Designing a nanobody against a YueH family protein

The target is a YueH family protein from an unclassified Brevibacillus, or possibly one domain of it: MSLKVKKVMLGQVAQHPYNVYIQRVNEEKADIVSIPLLEWSTIIPDDEGSGSLQEIEALHERIRISLERPLFFRDADMLTEKILRWVTHHDD

The starting binder is a nanobody of 123 residues: QVQLVESGGGLAKPGGSLRLSCVATGTIVSKNAVGWYRQAPGKDRELVAEITFLGRLKYADSVKGRFTISRDDAKNAVYLQMSDLKSEDTAVYYCNIEVDPKSDVPEEDIDYWGQGTRVTVSS

Predicted structure:
């Protein structure tokens, strides 16, 4: 089991730092992403968004819409892009 | 050590075209968010065009329909095709890449910038 922690600045007027926790759960073949200060979390299975462009867009939309509960669109959209990059393994 | 080298700037006439190029070393363009920003004298740096990590294209309203961003994965390069140039496009253009540092400590993604290439549009 591995845990990564990333930082992001969010806010429309005054920006505040948030920690984003990414936990690999090998038994589920998935990552759990959580942001405690937003009381938000989601699970991203390895095979979600791994196929067509349509599947990738659907994953992005699912996460963005979930993040729009605590966040405005711009922050939710930007953070969704970062989460998907962080969850996707990029060697080099 | 990430390095970005821009080229293709210069003098253009209104209505003309230029193609900016940005070649990256020390990181992989296709695995990161990449884009072009510009800064005119006395103004803040502004986004011109971006290819997000997921391959989504974003453009400033002022350049939509006139500029096209693209990348070439084999050359590890990002391009900005500028058409129908206007005097308002005069600026220094900077290539940007946003990289996940993949560190053991919590930290933000890192922005790397080129030195800039000047575009001047004059009648």

Residues are numbered sequentially along each chain, not by an antibody scheme. The site on the target spans helical stretches from L53 to R64 and from D77 to H89, the loop from H90 to D92, and strand residues including V5, K6, K7 and M9. The binder approaches mainly with its CDR2 and CDR3 loops.

Nothing here is measured: all structures and binding effects are computational predictions. Each trial makes replacements in the template, the best binder so far, and is compared with it.

Trial 1. Does K31R+R56K reduce predicted binding to the target?

Result: Yes, it reduces it, and the template stays. The binder's K31, in CDR1, only grazes the target's R85 and D92, while its R56, in CDR2, hydrogen-bonds to the target's H60 and forms a salt bridge with E81. The variant has no reliable placement, so its contacts are unknown. Both replacements preserve charge, which suggests that side-chain shape matters at one position or both.

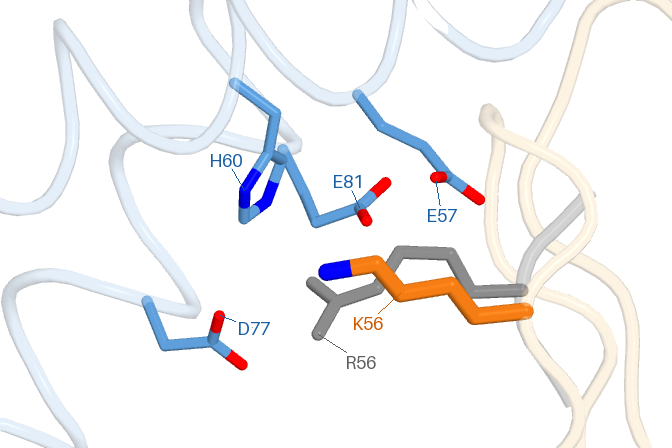
R56K near the target's E57, H60, D77 and E81, with the old side chain gray, the new one orange and target residues blue. Each close-up shows one of several predicted models, with close polar atoms joined by dashes; a bond that most other predictions lack is treated as absent in the text.

Trial 2. Would I28L+F53M hurt how this binder is expected to stick?

Result: Yes, it is predicted to hurt badly, and neither replacement is kept. The binder's I28, in CDR1, has no lasting contact, but its F53, in CDR2, rests against the target's L84, R85 and T88. The new complex is uncertain. Flexible methionine may cover that surface less well than a flat ring, though I28L could also disturb its own loop.

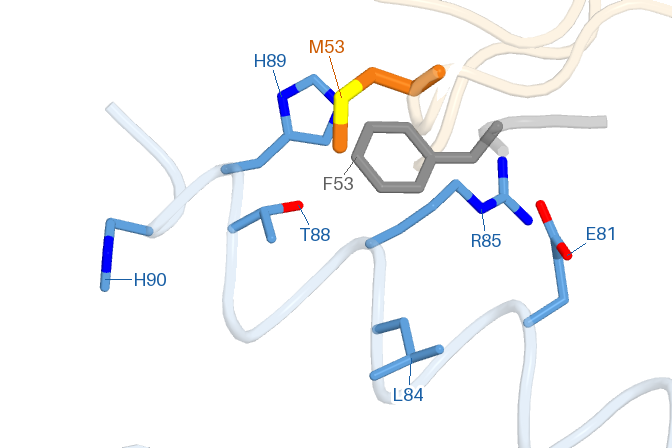
F53M beside the target's L84, R85, T88 and H89.

Trial 3. Is L54Y+R56S bad news for predicted binding?

Result: No, good news: predicted binding rises, and this becomes the template. The binder's L54 lies against the target's I56, H60, E81 and L84. Tyrosine instead meets L53 and I56 and hydrogen-bonds to H60, as suits a greasy ring with a polar tip. The binder's S56 gives up arginine's links to the target's H60 and E81 and hydrogen-bonds to E57. The target's E81 gains a salt bridge from the binder's K58, but also sits near the binder's like-charged E50. The credit belongs to the pair.

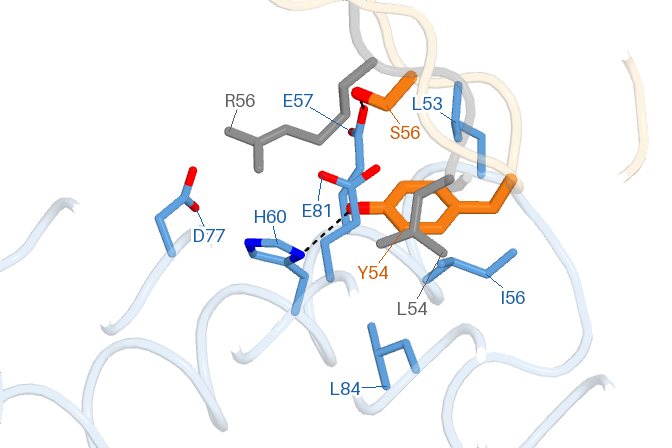
L54Y and R56S among the target's L53, I56, E57, H60 and E81.

Trial 4. Does K58G+E98R reduce predicted binding?

Result: Yes, sharply, so the template stands. The binder's K58 forms salt bridges with the target's D77 and E81, and its E98, in CDR3, with K82 and R85. No trustworthy arrangement emerges for the variant. Glycine removes a charge, and arginine would bring positive charge to an already positive patch. Repulsion is a plausible cause, but the replacements are not separated.

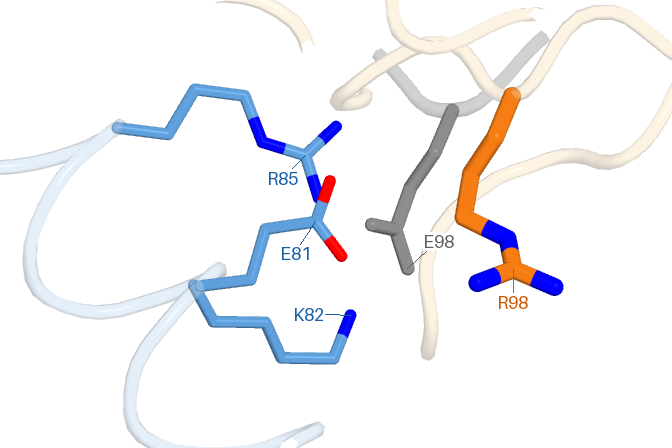
E98R near the target's E81, K82 and R85.

Trial 5. Would T52Y hurt the binder's expected hold on the target?

Result: Yes, it is predicted to hurt, and it is dropped. The binder's T52, in CDR2, touches the target's E81. Tyrosine keeps that contact, reaches H60 and hydrogen-bonds to D77. However, the binder's Y54 trades the target's L53 for L84, and the binder's K58 and E50 both lose their proximity to E81, ending the K58 salt bridge there. The larger residue may unsettle its neighbours, offsetting its new contacts.

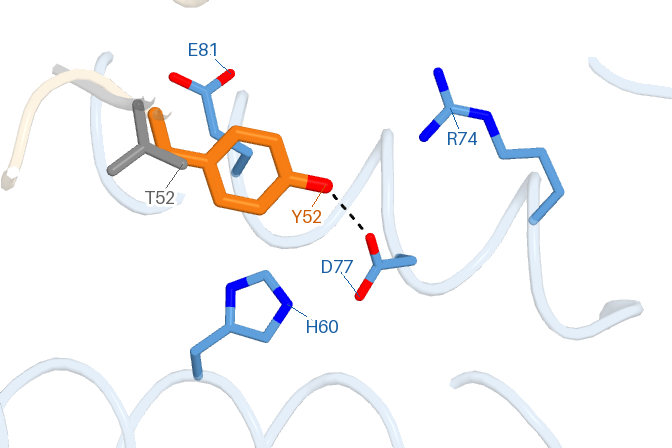
T52Y beside the target's H60, D77 and E81.

Trial 6. Is F53I+S56D bad news for predicted binding?

Result: Yes, predicted binding suffers greatly, and the template is unchanged. The binder's F53 covers the target's L84, R85, T88 and H89, and its S56 hydrogen-bonds to E57. The variant's position is unresolved. Isoleucine lacks the broad ring, and aspartate would face the target's negative E57, so either could be responsible.

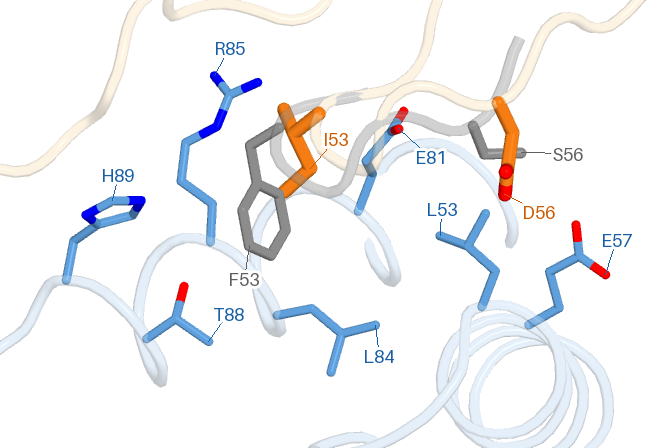
F53I and S56D with the target's E57, L84, R85, T88 and H89.

Trial 7. Does Y54G+P106A reduce predicted binding?

Result: Yes, by a wide margin, and both are discarded. Glycine removes the side chain with which the binder's Y54 touches the target's L53 and I56 and hydrogen-bonds to H60. Alanine replaces a CDR3 proline that leans on the target's V5. With no dependable model of the complex, lost surface and looser loops are only plausible explanations.

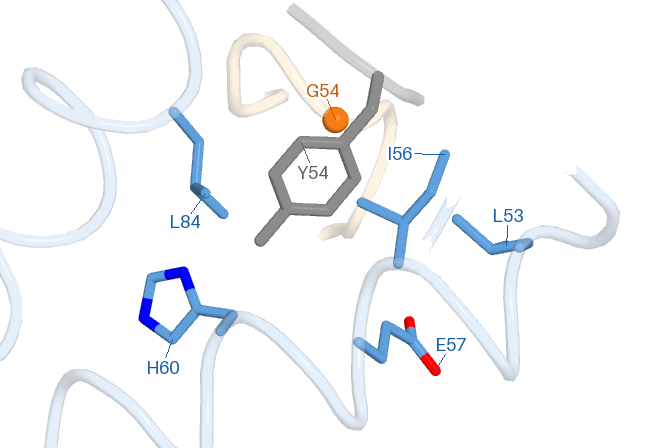
Y54G, laid onto the earlier design's pose, near the target's L53, I56 and H60.

Trial 8. Would F53L hurt how the binder is expected to stick?

Result: Yes, it is predicted to hurt severely, so phenylalanine stays. The variant cannot be placed with confidence, and this time a single replacement is responsible. Leucine is hydrophobic too, so greasiness alone seems insufficient. The surface formed by the target's L84, R85, T88 and H89 probably favors the flat breadth of the binder's F53.

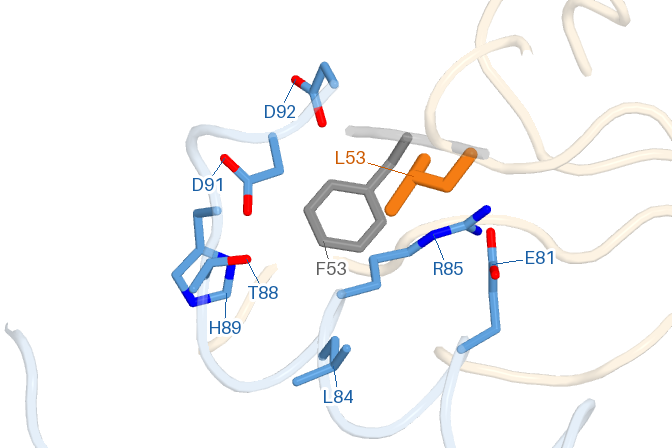
F53L beside the target's L84, R85, T88 and H89.

Trial 9. Is G55L+S56R bad news for predicted binding?

Result: No, predicted binding improves, and the pair enters the template. The binder's G55 hardly reaches the target's L53, whereas leucine makes a hydrophobic contact with it. Where serine meets only the target's E57, the restored arginine lies along E57 and H60 and forms salt bridges with E57, E61 and D77, despite the like-charged R64 nearby. A long positive side chain appears to suit this acidic cluster, though the replacements share the credit.

Around them, the binder's Y54 leaves the target's L53 and settles against H60 and L84. The binder's K31 reaches the target's H89, and the binder's K58 loses its salt bridge to the target's E81.

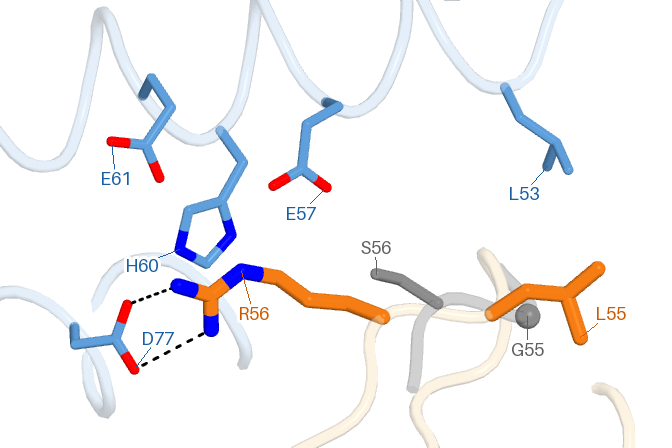
G55L and S56R with the target's L53, E57, H60, E61 and D77.

Trial 10. Does K58N reduce predicted binding?

Result: No, it increases it, and N58 is carried forward. In this template the binder's K58 has no persistent contact with the target, and neither does asparagine. Elsewhere, the binder's F53 now reaches the target's I56, and its Y54 reaches E57. The benefit may be indirect, through how CDR2 sits; contacts at position 58 do not explain it.

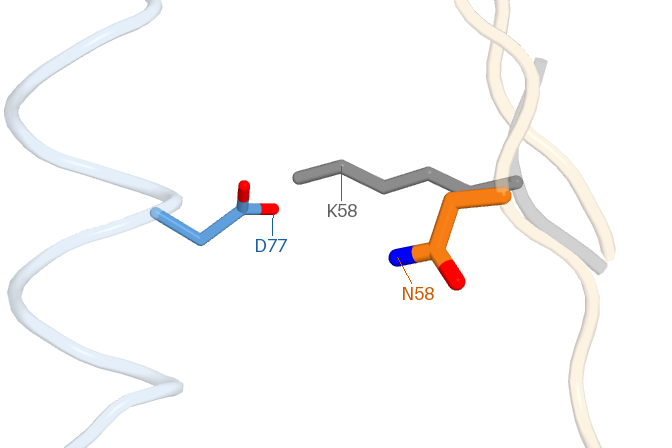
K58N near the target's D77.

Trial 11. Would D100W+K102R hurt the binder's expected hold?

Result: Yes, it is predicted to hurt a great deal, and the template remains. In CDR3, the binder's D100 forms a salt bridge with the target's K6 and touches W86, while its K102 hydrogen-bonds to the backbone of the target's H89 and rests on H90. The variant yields no credible complex. Tryptophan removes a charge and adds bulk, which looks the more disruptive change, but arginine may contribute.

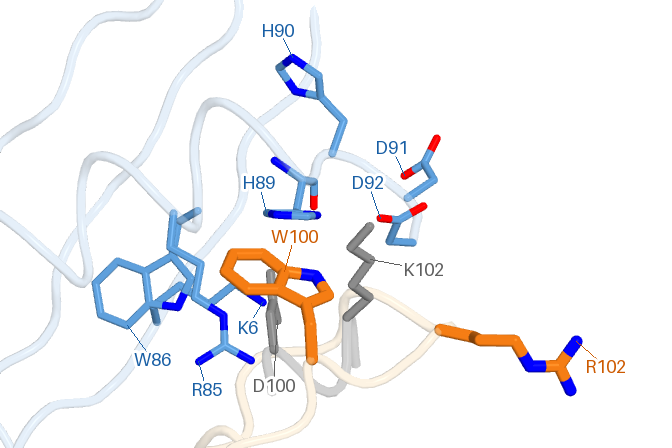
D100W and K102R near the target's K6, W86, H89 and H90.

Trial 12. Is R56I+P106I bad news for predicted binding?

Result: Yes, predicted binding falls steeply, and neither is adopted. Isoleucine cannot reproduce the salt bridges from the binder's R56 to the target's E57, E61 and D77, or its hydrogen bond to H60. Replacing the binder's P106, which touches the target's V5, may also reshape CDR3. How the variant sits is uncertain, and the loss cannot be divided between them.

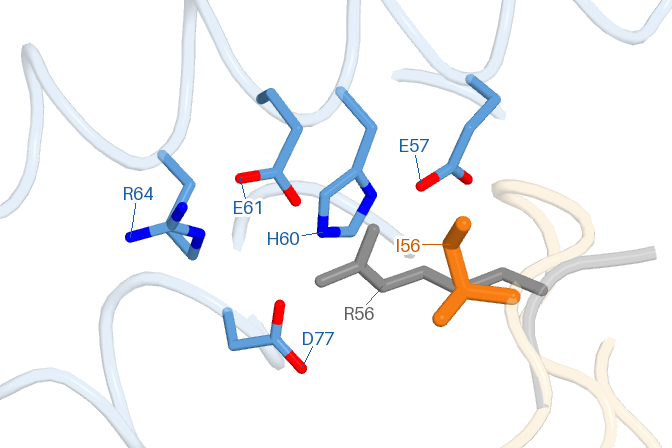
R56I, laid onto the earlier design's pose, among the target's E57, H60, E61, R64 and D77.

Trial 13. Does F53Y+K102G reduce predicted binding?

Result: Yes, heavily, so the template is retained. The binder's F53 now nestles among the target's I56, L84, R85, T88 and H89, where an added hydroxyl might be hard to accommodate. Glycine removes the binder's K102 side chain from beside the target's H89 and H90. No reliable placement is found, and tyrosine alone cannot be blamed.

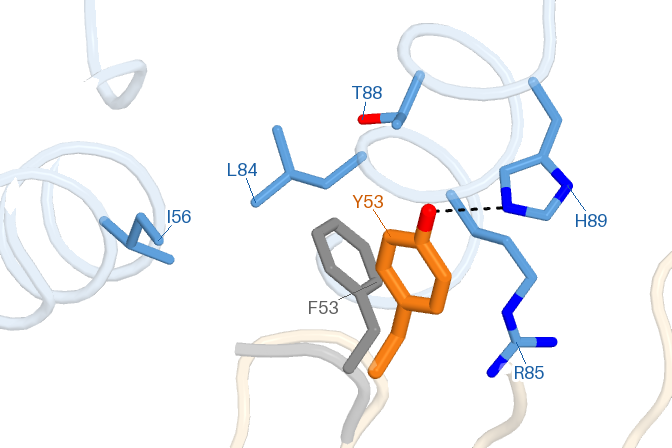
F53Y among the target's I56, L84, R85, T88 and H89.

Trial 14. Would R56K hurt how the binder is expected to stick?

Result: Yes, it is predicted to hurt greatly, and arginine stays. Lysine keeps the salt bridge to the target's D77 but loses the contacts with E57, H60 and E61. The binder's Y54 also loses touch with the target's E57. Charge is unchanged, so the likely difference is arginine's broad, forked tip, which can engage several partners at once.

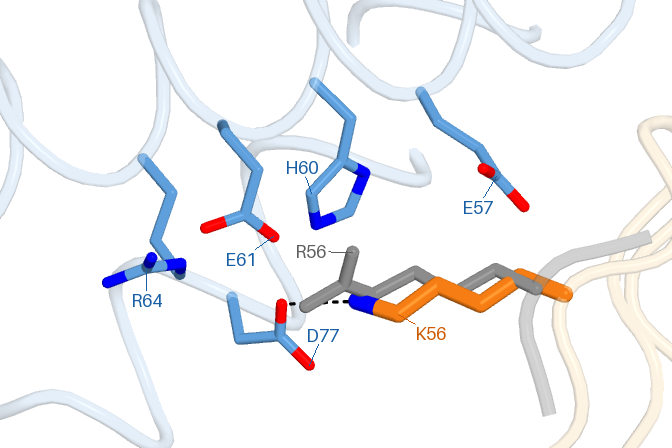
R56K among the target's E57, H60, E61, R64 and D77.

Trial 15. Is E108A+D109V bad news for predicted binding?

Result: Yes, predicted binding suffers badly, and both are set aside. In CDR3, the binder's E108 lies against the target's K7 and M9. Its D109 forms salt bridges with the target's K6 and R85 and both touches and hydrogen-bonds to W86. The variant's contacts cannot be trusted, but these nonpolar side chains offer neither charge nor hydrogen bonds to a largely positive surface, a likely cost.

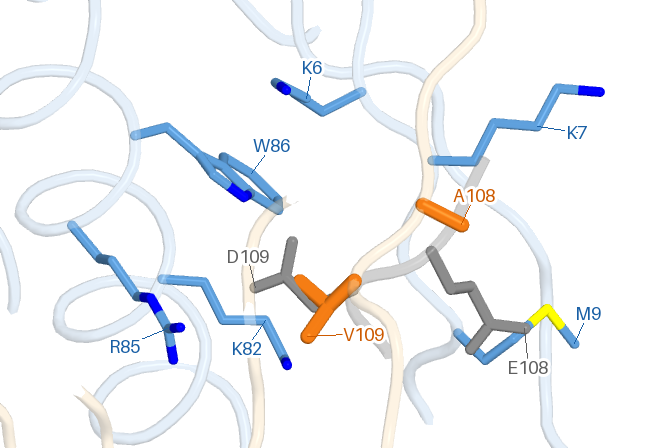
E108A and D109V near the target's K6, K7, M9, R85 and W86.

Trial 16. Does T52Q reduce predicted binding?

Result: Yes, by a large amount, and threonine is kept. The binder's T52 simply rests against the target's E81, and the glutamine variant has no convincing placement. That modest contact does not explain so large a loss. Since tyrosine also does worse here, a compact residue may help CDR2 sit properly.

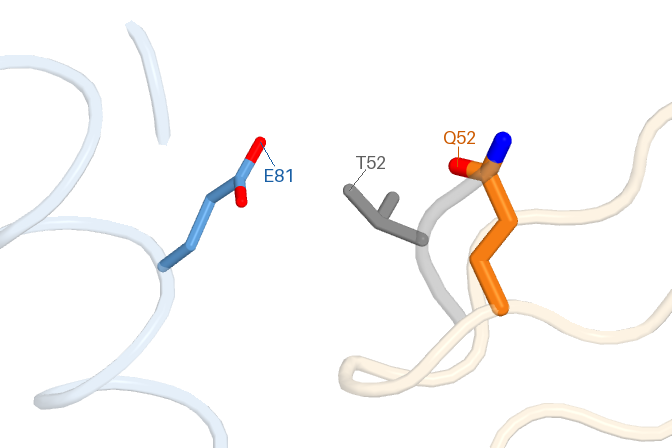
T52Q beside the target's E81.

Trial 17. Would Y54L+D100P hurt the binder's expected hold?

Result: Yes, it is predicted to hurt severely, and the template stands. The binder's Y54 touches the target's I56, E57, H60 and L84, and its hydrogen bond to H60 is one a leucine side chain cannot make. Proline removes the salt bridge from the binder's D100 to the target's K6 and constrains the backbone. The complex is uncertain, and because the starting binder accommodates leucine at 54, that replacement may not account for the whole loss.

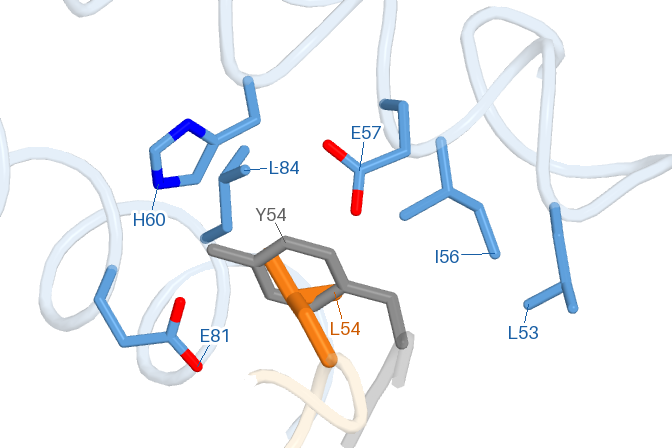
Y54L among the target's I56, E57, H60 and L84.

The best design overall is the template from trial 10: QVQLVESGGGLAKPGGSLRLSCVATGTIVSKNAVGWYRQAPGKDRELVAEITFYLRLNYADSVKGRFTISRDDAKNAVYLQMSDLKSEDTAVYYCNIEVDPKSDVPEEDIDYWGQGTRVTVSS

It differs from the start by L54Y+G55L+K58N, with position 56 back at arginine. It is predicted to bind far better than the starting binder, and its interface is modelled with confidence.

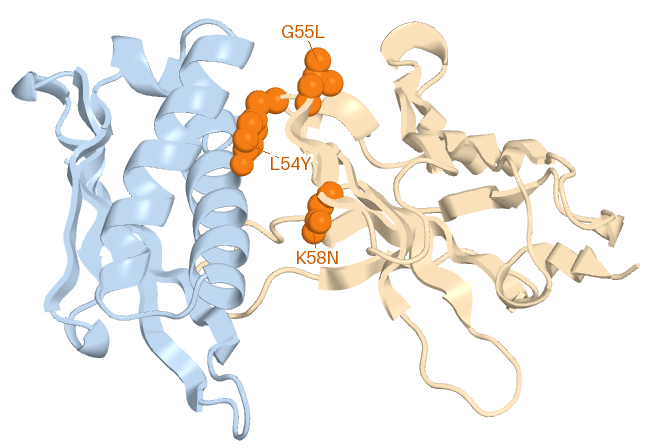
The whole final complex, with the target pale blue, the binder pale orange and the side chains that differ from the start as orange spheres.

What does this target want from a binder? Against its helices, the predictions favor a CDR2 with compact threonine at 52, phenylalanine at 53 over the target's L84 to H89, tyrosine at 54 to hydrogen-bond with H60, and leucine at 55 beside the target's L53. In that setting, the binder's position 56 is best served by arginine facing the target's E57, E61 and D77, and position 58 does better with asparagine than lysine. The preferences at 52, 53, 56 and 58 rest on single replacements and are the firmest.

In CDR3, the predictions favor keeping the binder's acidic E98, D100 and D109 opposite the target's K6, K82 and R85, with the binder's K102, P106 and E108 touching the neighbouring loop and strand. These are tested only in pairs, so their individual worth is less certain. The predictions argue against enlarging position 52, giving up the ring at 53, stripping negative charge from CDR3, and treating lysine as a stand-in for arginine at 56.